# Study Guide: A Nanobody Against the Pseudomonas Protein HxsD

The target is HxsD, a His-Xaa-Ser system protein from Pseudomonas; the sequence here may be one domain of it. The binder is a nanobody of 126 residues. Every structure here is a computed model, and whether a change helps or hurts binding is likewise a computer prediction that no experiment has tested. Residues are numbered sequentially along each chain as shown.

Target sequence: MNWPVIMHVCEAAYPLGVVQRAAYSLADTLAIEVSVETGQVKLSIFPSQDQLTLPSARVRPLVMHHLNDFALRNHINRETAGLREVLARAALTGCGLPQ

Starting binder sequence: QVQLQESGGGLVMTGGSLRLSCAVSGRTDSIYNIAWFRQAPGKEREFVSGMIWNVFFKYSADSVKDRFTISRDKTKNTVYLQMNSLKPEDTAVYYCAATSDGDSDNPPSSTSWDYWGQGTQVTVSS

A model of the two together, with the target as the first chain:
């Protein structure tokens, strides 16, 4: 398989911040260049090292695994933000939950 | 605190090339993203090209992706924008910006960036 490996992902599912975090987690293995377009993120993926042992055929599954992991973490953080605010307010007002 | 100082702007003919520099000083260990923005007269400031400070991740506006290249000299705290095949519509004040925040819009919005340089003028003549 030839480099670079090209991937396109939907920005709605994988916001640029998610792509950045995934790329950061893979930085020892892969170097990533992104073209930022409305609604779409194009990834051009290169080896970070001259002698990468990872076959290029395994690059897409690896990158998708990391993207999905950080997309899930991002989704969970948004879903729990309201609960954290409620708990903080309860602590400040002295209105805790019944034990 | 992070300070940014741009240089390398000037007048260039259509089809020409120019390299902008951004000298970075202060608390550089707090930087997550660094990028170039530009503002043409009468227009809003727009994203051009950016990178993560400490790892190889680059991102560029589609309109410049084949012509402009962002890079960093790791031995100097200096970021560059290599601009090739310049067009009159590239005429603008170019700003270097940095943020500690890893959350980015698509395209990145200027309103979420913490630190800015004073800008350098690039003029592309016909």
């Amino acid at each position: 398989m030839n480099w670079p490996v090209i991937m396109h992902v939907c920005e709605a599912a994988y916001p640029l911040g998610v792509v950045q975090r995934a790329a950061y987690s893979l930085a020892d293995t892969l170097a990533i260049e992104v073209s930022v377009e409305t609604g779409q993120v194009k990834l051009s993926i290169f080896p970070s090292q001259d002698q990468l042992t990872l076959p290029s055929a395994r690059v897409r599954p690896l990158v998708m695994h990391h993207l999905n992991d950080f997309a899930l973490r991002n989704h969970i953080n948004r879903e729990t933000a309201g609960l954290r605010e409620v708990l903080a307010r309860a602590a400040l007002t002295g209105c805790g939950l019944p034990q | 605190q992070v300070q940014l100082q741009e240089s390398g702007g000037g007048l260039v003919m259509t089809g020409g090339s120019l390299r902008l520099s951004c000298a970075v000083s202060g608390r550089t260990d707090s930087i997550y993203n660094i990028a170039w923005f530009r503002q043409a007269p009468g227009k809003e400031r727009e994203f051009v090209s950016g990178m993560i400070w400490n790892v190889f991740f680059k991102y560029s506006a589609d309109s410049v992706k084949d012509r402009f290249t962002i890079s960093r000299d790791k031995t100097k705290n200096t970021v560059y924008l290599q601009m090739n095949s310049l067009k009159p519509e590239d005429t603008a004040v170019y700003y270097c910006a940095a943020t500690s925040d890893g959350d980015s819009d698509n395209p990145p919005s200027s309103t979420s960036w913490d630190y800015w340089g004073q800008g350098t003028q690039v003029t592309v003549s016909s």

The modelled site on the target pairs a helix with a neighbouring strand. The helix offers Leu16, Val19, Gln20, Ala23, Tyr24 and Ala27; the strand runs from Ala31 to Glu37. The binder meets both mainly through CDR2. Its Ile52 and Val55 lie against the helix, Phe57 reaches both helix and strand, and Phe56 sits on the strand. Backbone hydrogen bonds from Phe56, Lys58, Ser60 and Asp62 run along the same strand. Tyr32 in CDR1 and Pro108 in CDR3 add contacts to the helix, and Lys65 in the framework forms a salt bridge with the target's Glu37.

Each round tests a change on the running best, which is replaced only when a variant is predicted to bind better. Try to answer each question before reading on.

## Round 1

Q: Binder residue Ile52, in CDR2, becomes phenylalanine. Does the Ile52Phe variant enhance binding of the binder to the target?

A: No, it is predicted to reduce binding by a large margin, so Ile52 stays. Ile52 packs against the target's Gln20 and Tyr24. The model gives no trustworthy position for Phe52, so its contacts cannot explain the loss; perhaps the larger ring does not fit there.

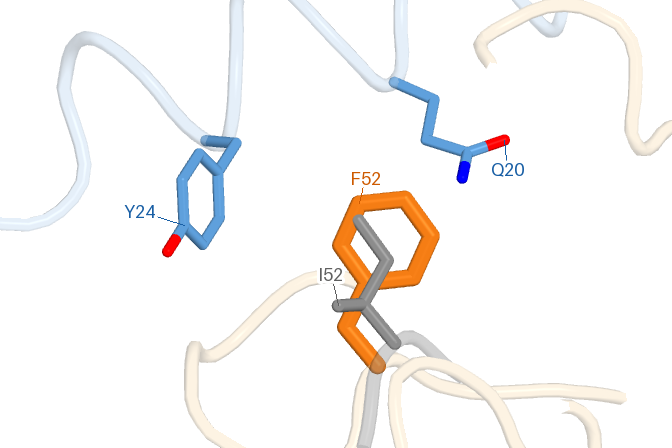
Close-up of Ile52Phe, with the old side chain in gray, the new one in orange and the target's Gln20 and Tyr24 in blue. Here and below, any dashes link polar atoms that lie close in one sampled model; the text follows the consensus of the predictions, so the two can differ.

## Round 2

Q: Two CDR2 changes arrive together, Ile52Leu and Val55Ile. Do they make this binder a weaker binder of the target?

A: No, a stronger one by prediction, and both changes enter the running best. Leu52 still packs on the target's Gln20 but loses Tyr24. Ile55 keeps Val55's contacts with Tyr24 and Ala27 and adds Ala23. The extra carbon on Ile55 may help cover the helix, but this round cannot say which change matters.

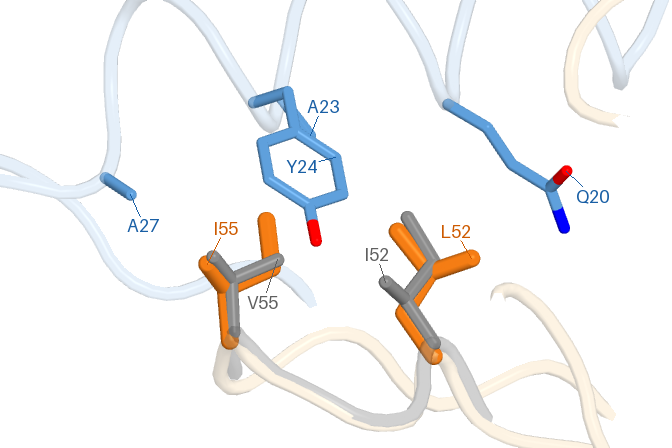
Close-up of Val55Ile and Ile52Leu, with the target's Gln20, Ala23, Tyr24 and Ala27.

## Round 3

Q: Asn33Asp in CDR1 is combined with Lys58Leu in CDR2. How does the pair look for binding?

A: Poor; binding is predicted to deteriorate greatly, and neither change is kept. Asp33 keeps Asn33's hydrogen bond to the target's Gln20. Leu58 keeps the backbone hydrogen bonds with Ile32 and Val34 and adds packing on Glu33. Elsewhere the binder loses Phe56's packing on Ile32, Lys65's salt bridge with Glu37 and Gly102's backbone hydrogen bond to Arg21. Those losses may contribute, but the pair leaves the blame unassigned.

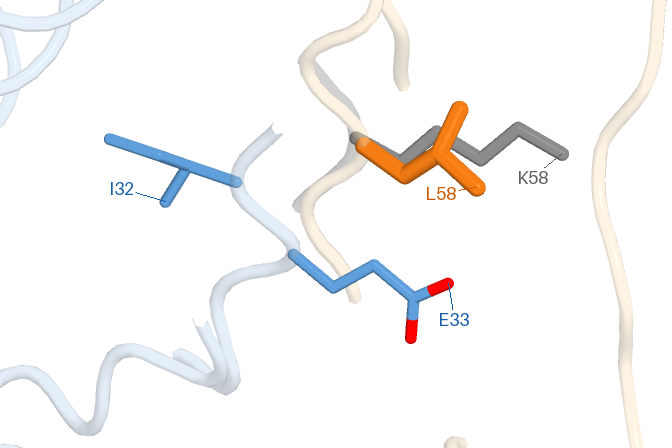
Close-up of Lys58Leu, with the target's Ile32 and Glu33.

## Round 4

Q: Ser104, in CDR3, becomes arginine. Does the Ser104Arg variant enhance binding of the binder to the target?

A: No, it is predicted to reduce binding, and Ser104 stays. The backbone of Ser104 hydrogen-bonds to the target's Arg21; that of Arg104 pairs with Gly17 instead. Asp105 also loses its hydrogen bond to Asn74, and Pro107 its packing on Gly17. A likely reason is that a bulky positive side chain is unwelcome near the target's own Arg21.

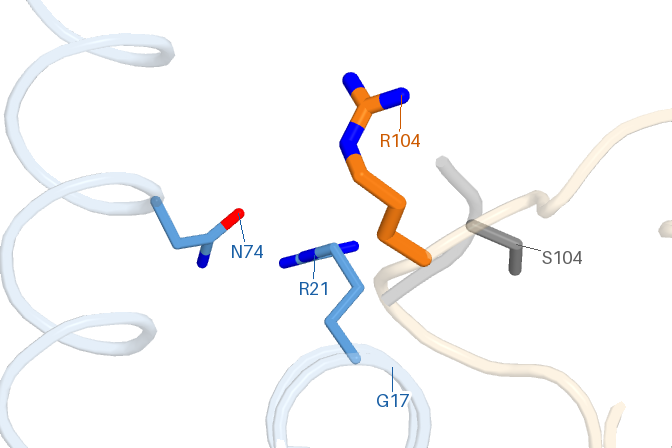
Close-up of Ser104Arg, with the target's Gly17, Arg21 and Asn74.

## Round 5

Q: Lys58Leu returns, this time alone. Does it make this binder a weaker binder of the target?

A: No, binding is predicted to be essentially unchanged, and Lys58 stays. The backbone hydrogen bonds with the target's Ile32 and Val34 survive. Leu58 gains packing on Glu33 and Asp105 gains packing on Pro15, while Lys65 loses its salt bridge with Glu37; these may roughly cancel. Set beside round 3, the result casts suspicion on Asn33Asp, or on the combination.

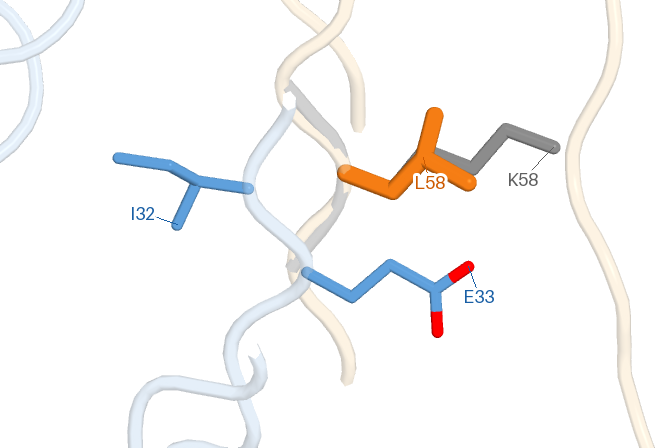
Close-up of Lys58Leu made alone, with the target's Ile32 and Glu33.

## Round 6

Q: Phe56, in CDR2 beside the target's strand, becomes tyrosine. How does Phe56Tyr look for binding?

A: Promising: binding is predicted to improve, and Tyr56 joins the running best. Phe56 packs on the target's Ala31, Ile32 and Glu33. Tyr56 keeps Ala31 and Glu33, gives up Ile32, and adds a hydrogen bond to Glu33. The likely benefit is a ring that still packs while its hydroxyl gives the charged Glu33 a polar partner.

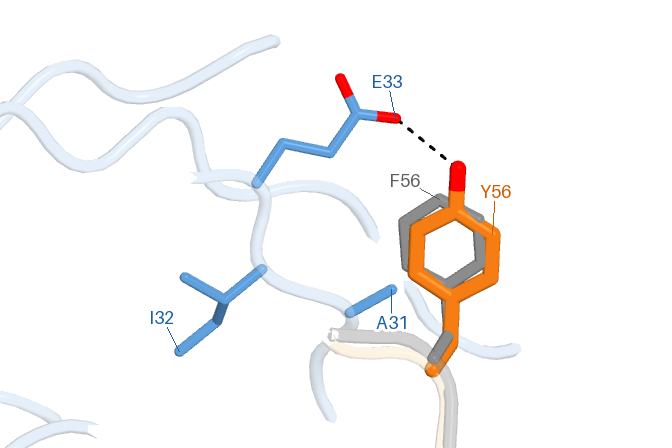
Close-up of Phe56Tyr, with the target's Ala31, Ile32 and Glu33.

## Round 7

Q: Asp105, in CDR3, becomes asparagine. Does the Asp105Asn variant enhance binding of the binder to the target?

A: No, it is predicted to reduce binding severely, and Asp105 stays. Asp105 forms salt bridges with the target's Arg21 and Arg78, a hydrogen bond to Asn74, and backbone hydrogen bonds with Leu16 and Gly17. Asn105 has only a hydrogen bond to Gln20, and neighbouring Ser104 loses its bond to Arg21. Asparagine carries no charge, so losing the salt bridges is the probable cause.

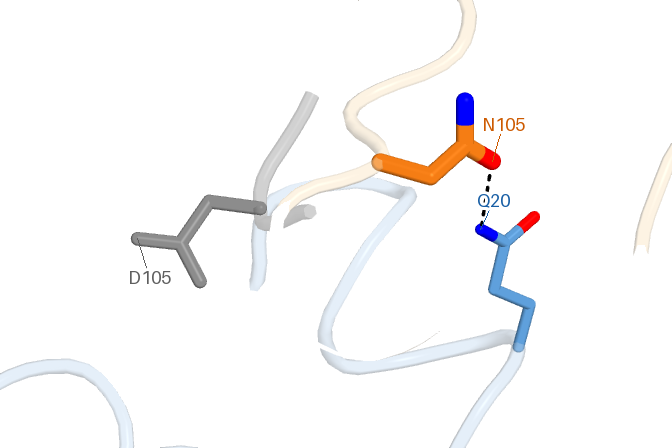
Close-up of Asp105Asn, with the old binder laid onto the new pose and the target's Gln20 drawn.

## Round 8

Q: Asp103, two positions earlier in CDR3, becomes glycine. Does Asp103Gly make this binder a weaker binder of the target?

A: No, binding is predicted to be about the same, and Asp103 stays. Its link to the target is a backbone hydrogen bond to Arg78. Gly103 has only a slight contact with Arg21, and Ser104 loses its backbone bond to Arg21. Since the side chain of Asp103 makes no listed contact, removing it may cost little.

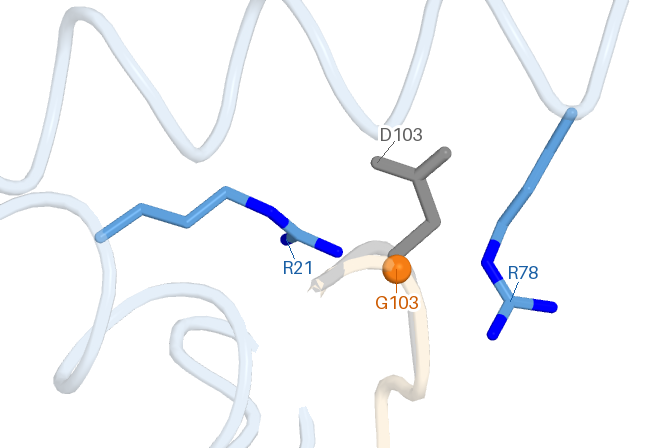
Close-up of Asp103Gly, with the target's Arg21 and Arg78.

## Round 9

Q: Ser104Arg is tried again, now on a binder carrying Tyr56. How does it look for binding?

A: Poor; binding is again predicted to deteriorate, and Ser104 stays. The backbone hydrogen bond to the target's Arg21 disappears, leaving Arg104 with a marginal contact to Gly17. The explanation from round 4 still fits: positive charge probably suits this arginine-bearing part of the target badly.

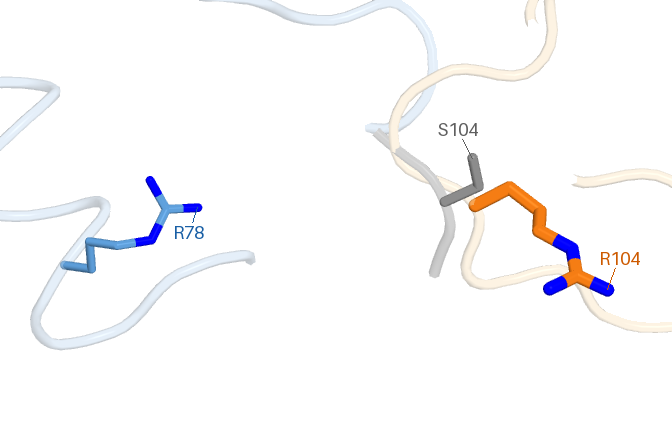
Close-up of Ser104Arg in the newer binder, with the target's Arg78.

## Round 10

Q: Two CDR2 changes are paired, Ile55Leu and Lys58Tyr. Does this variant enhance binding of the binder to the target?

A: No, it is predicted to reduce binding greatly, and both original residues stay. Ile55 packs on the target's Ala23, Tyr24 and Ala27, while Lys58 makes backbone hydrogen bonds with Ile32 and Val34. Neither new side chain has a dependable modelled position, so the contacts explain nothing here, and the two changes cannot be told apart.

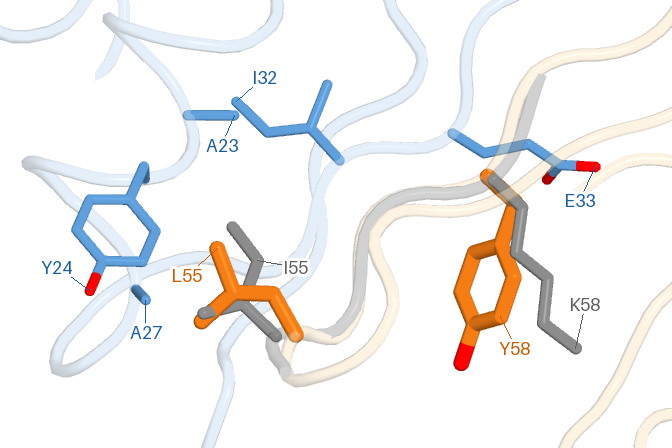
Close-up of Ile55Leu and Lys58Tyr, with the target's Ala23, Tyr24, Ala27, Ile32 and Glu33.

## Round 11

Q: Phe57, the CDR2 residue touching both helix and strand, becomes valine. Does Phe57Val make this binder a weaker binder of the target?

A: Yes, much weaker by prediction, and Phe57 stays. Phe57 packs on the target's Leu16, Val19, Gln20, Ala23, Ile32 and Val34. The modelled position of Val57 cannot be relied on. Valine is still greasy but much smaller, so it probably cannot fill the space the ring occupies.

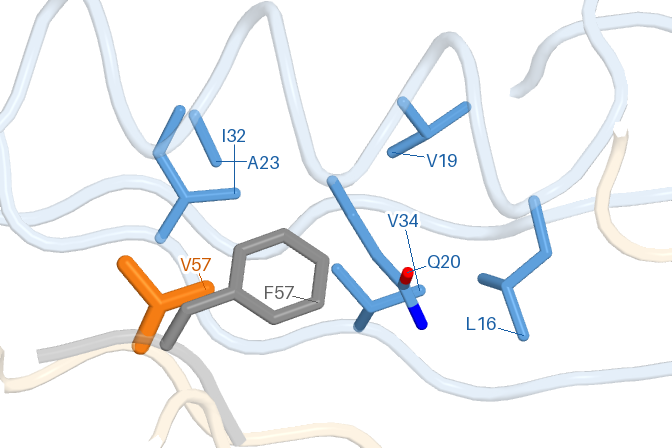
Close-up of Phe57Val, with the target's Leu16, Val19, Gln20, Ala23, Ile32 and Val34.

## Round 12

Q: Ile55 goes back to the valine of the starting design. How does Ile55Val look for binding?

A: Unremarkable, with binding predicted to be about unchanged; Ile55 stays. Val55 keeps the target's Tyr24 and Ala27 but loses Ala23, and Phe57 loses its packing on Leu16. Both side chains are small and greasy, which may be why the swap is tolerated. It also means that the gain in round 2 cannot simply be credited to Ile55.

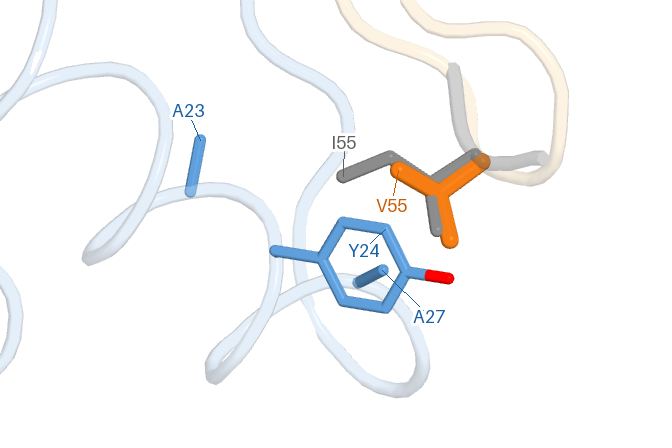
Close-up of Ile55Val, with the target's Ala23, Tyr24 and Ala27.

## Round 13

Q: Tyr59Trp in CDR2 is combined with Pro107Leu in CDR3. Does this variant enhance binding of the binder to the target?

A: No, it is predicted to reduce binding greatly, and neither change is kept. Trp59 still packs on the target's Leu16 and Val34, as Tyr59 does. Leu107 keeps Pro107's contact with Leu16 but loses Gly17. Further off, Asp62 loses its hydrogen bonds to Ser35 and Val36, and Ser104 its bond to Arg21. The larger Trp59 may disturb its surroundings, but the two changes remain unseparated.

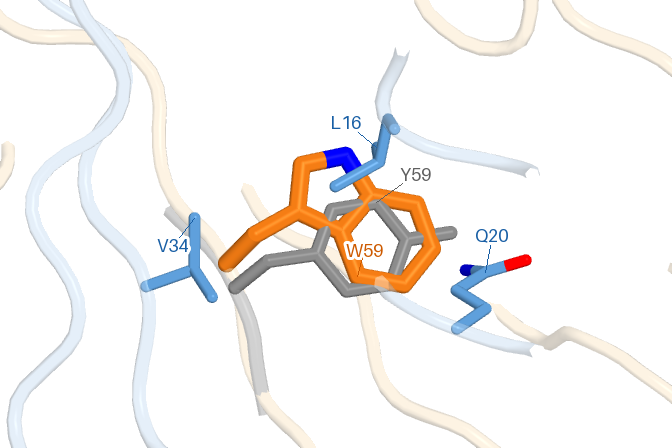
Close-up of Tyr59Trp, with the target's Leu16, Gln20 and Val34.

## Round 14

Q: Pro108, in CDR3, becomes threonine. Does Pro108Thr make this binder a weaker binder of the target?

A: No, a stronger one by prediction, and Thr108 joins the running best. Pro108 packs on the target's Leu16, whereas Thr108 packs on Val36, and Asp105 gains packing on Pro15. This is a modest exchange of contacts, and it does not clearly account for the improvement.

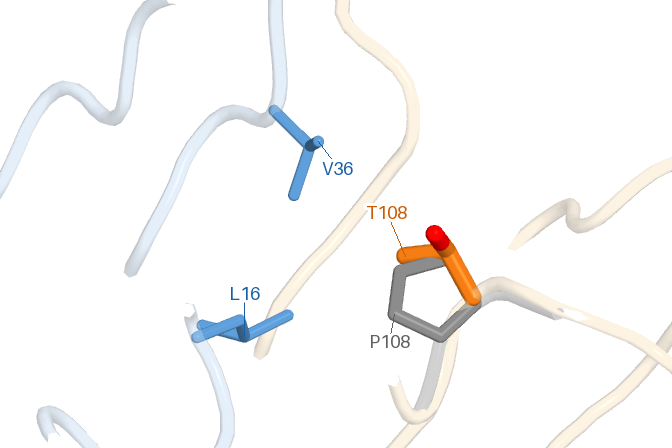
Close-up of Pro108Thr, with the target's Leu16 and Val36.

## Round 15

Q: Lys58 becomes arginine. How does Lys58Arg look for binding?

A: Unremarkable, with binding predicted to be about unchanged; Lys58 stays. Both residues make the same backbone hydrogen bonds with the target's Ile32 and Val34. The positive charge is also retained, so little of consequence seems to change.

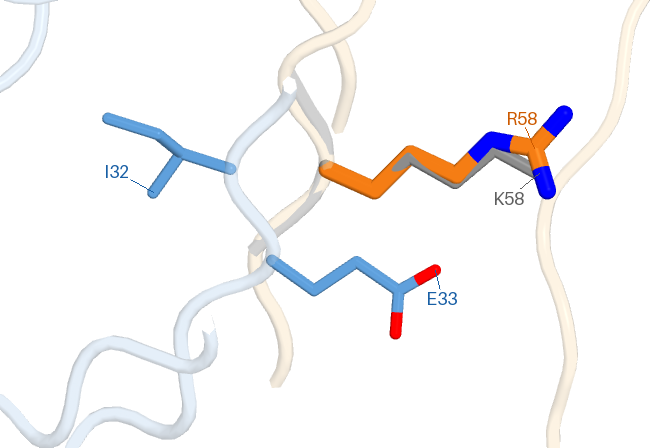
Close-up of Lys58Arg, with the target's Ile32 and Glu33.

## Round 16

Q: Phe57 becomes arginine. Does the Phe57Arg variant enhance binding of the binder to the target?

A: No, it is predicted to reduce binding drastically, and Phe57 stays. The aromatic ring packs among the target's Leu16, Val19, Gln20, Ala23, Ile32 and Val34. Arg57 has no reliable modelled position, but a charged side chain is probably a poor match for such a largely greasy setting.

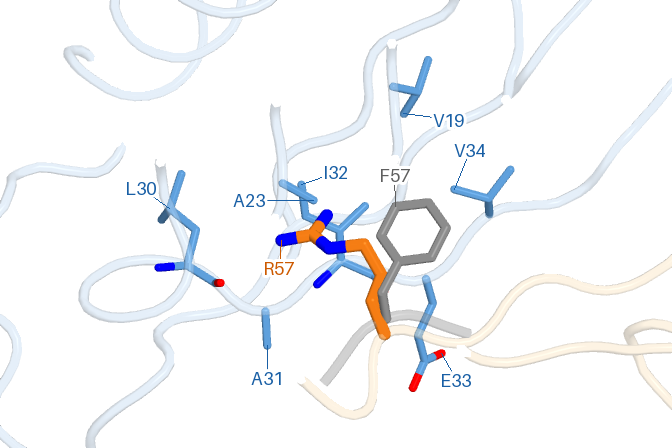
Close-up of Phe57Arg, laid onto the earlier design's pose, with the target's Val19, Ala23, Leu30, Ala31, Ile32, Glu33 and Val34.

## Round 17

Q: Asn33Glu in CDR1 is combined with Tyr56Ile in CDR2. Does the pair make this binder a weaker binder of the target?

A: Yes, far weaker by prediction, and neither change is kept. Glu33 in the binder keeps the hydrogen bond to the target's Gln20. Ile56 still packs on Ala31 and gains a backbone hydrogen bond with Ile32, but loses both packing and hydrogen bond to the target's Glu33. Leu52 also loses Tyr24, and Phe57 loses Leu16. Isoleucine has no hydroxyl to replace tyrosine's, which may be part of the cost; the share due to Asn33Glu is unknown.

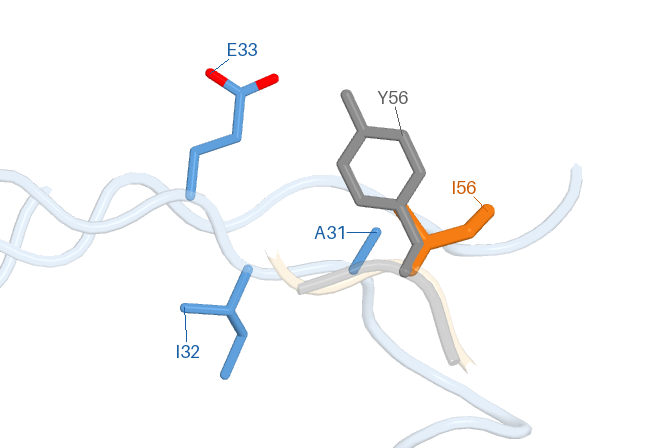
Close-up of Tyr56Ile, with the target's Ala31, Ile32 and Glu33.

## Round 18

Q: Gly102, in CDR3, becomes arginine. How does Gly102Arg look for binding?

A: Unremarkable, with binding predicted to be about unchanged; Gly102 stays. Both residues make a backbone hydrogen bond to the target's Arg21. The new side chain makes no listed contact of its own, which probably explains the small effect.

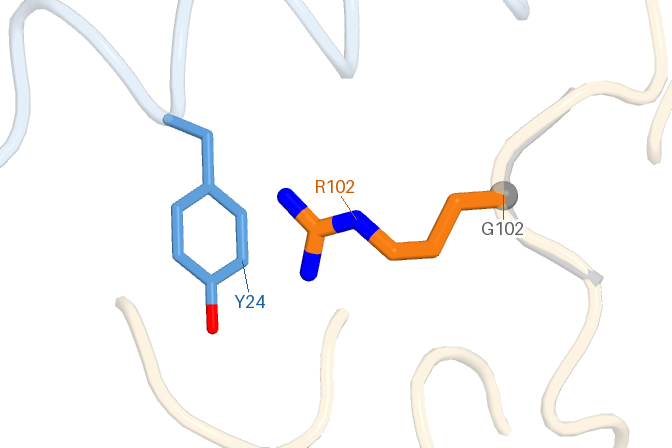
Close-up of Gly102Arg, with the target's Tyr24.

## Round 19

Q: Phe57Ser in CDR2 is combined with Asp105Val in CDR3. Does this variant enhance binding of the binder to the target?

A: No, it is predicted to reduce binding greatly, and both original residues stay. Ser57 replaces Phe57's broad packing with one hydrogen bond to the backbone of the target's Ile32. Val105 keeps packing on Pro15 and a backbone hydrogen bond with Gly17, but loses the salt bridges to Arg21 and Arg78 and the hydrogen bond to Asn74. Losing both the ring and the negative charge likely hurts, though their shares cannot be separated here.

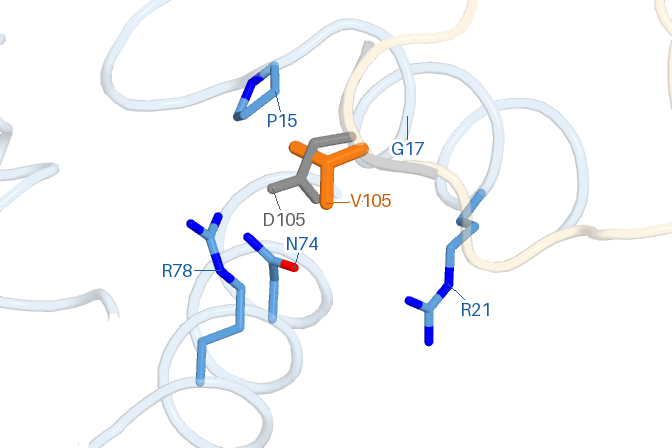
Close-up of Asp105Val, with the target's Pro15, Gly17, Arg21, Asn74 and Arg78.

## The Overall Best

The overall best is the running best after round 14. It differs from the start by Ile52Leu, Val55Ile, Phe56Tyr and Pro108Thr, and is predicted to bind far better than the starting design.

Final binder sequence: QVQLQESGGGLVMTGGSLRLSCAVSGRTDSIYNIAWFRQAPGKEREFVSGMLWNIYFKYSADSVKDRFTISRDKTKNTVYLQMNSLKPEDTAVYYCAATSDGDSDNPTSSTSWDYWGQGTQVTVSS

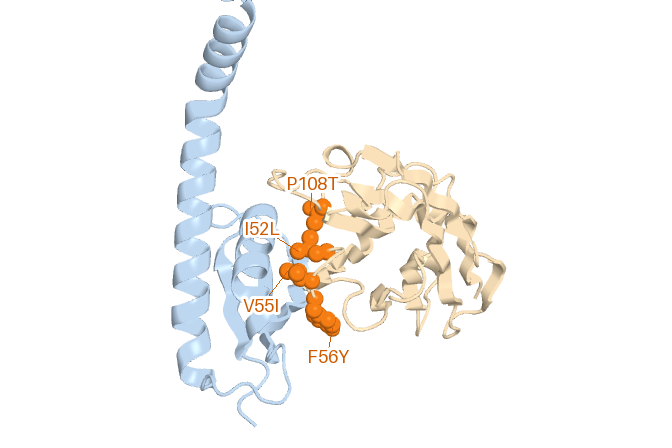
The whole final complex, with the target in pale blue, the binder in pale orange and the side chains that differ from the start as orange spheres.

## What This Target Wants from a Binder

The predictions favor a large aromatic residue at binder position 57, set between the target's helix and strand: valine and arginine each fare far worse alone, and serine does so in a pair. They also favor a negative charge at position 105, facing the target's Arg21 and Arg78. Asparagine there is strongly disfavored, as is valine in combination.

At position 56, the predictions favor tyrosine, which packs on the strand and hydrogen-bonds to Glu33. At position 55, isoleucine and valine come out about equal; leucine appears only in a failed pair. Leucine at 52 belongs to a favored pair, while phenylalanine there is best avoided. Threonine is preferred to proline at 108, for reasons the contacts leave unclear.

Position 58 works mainly through its backbone and accepts lysine, arginine or leucine; tyrosine is doubtful. Positions 102 and 103 also tolerate the single changes tried. Arginine at 104 is best avoided, having done worse twice. Acidic residues at 33 appear only in pairs that fared far worse, so keeping asparagine is the cautious choice. Tyr59 and Pro107 are also safer left alone, since they were changed only together, with a poor result.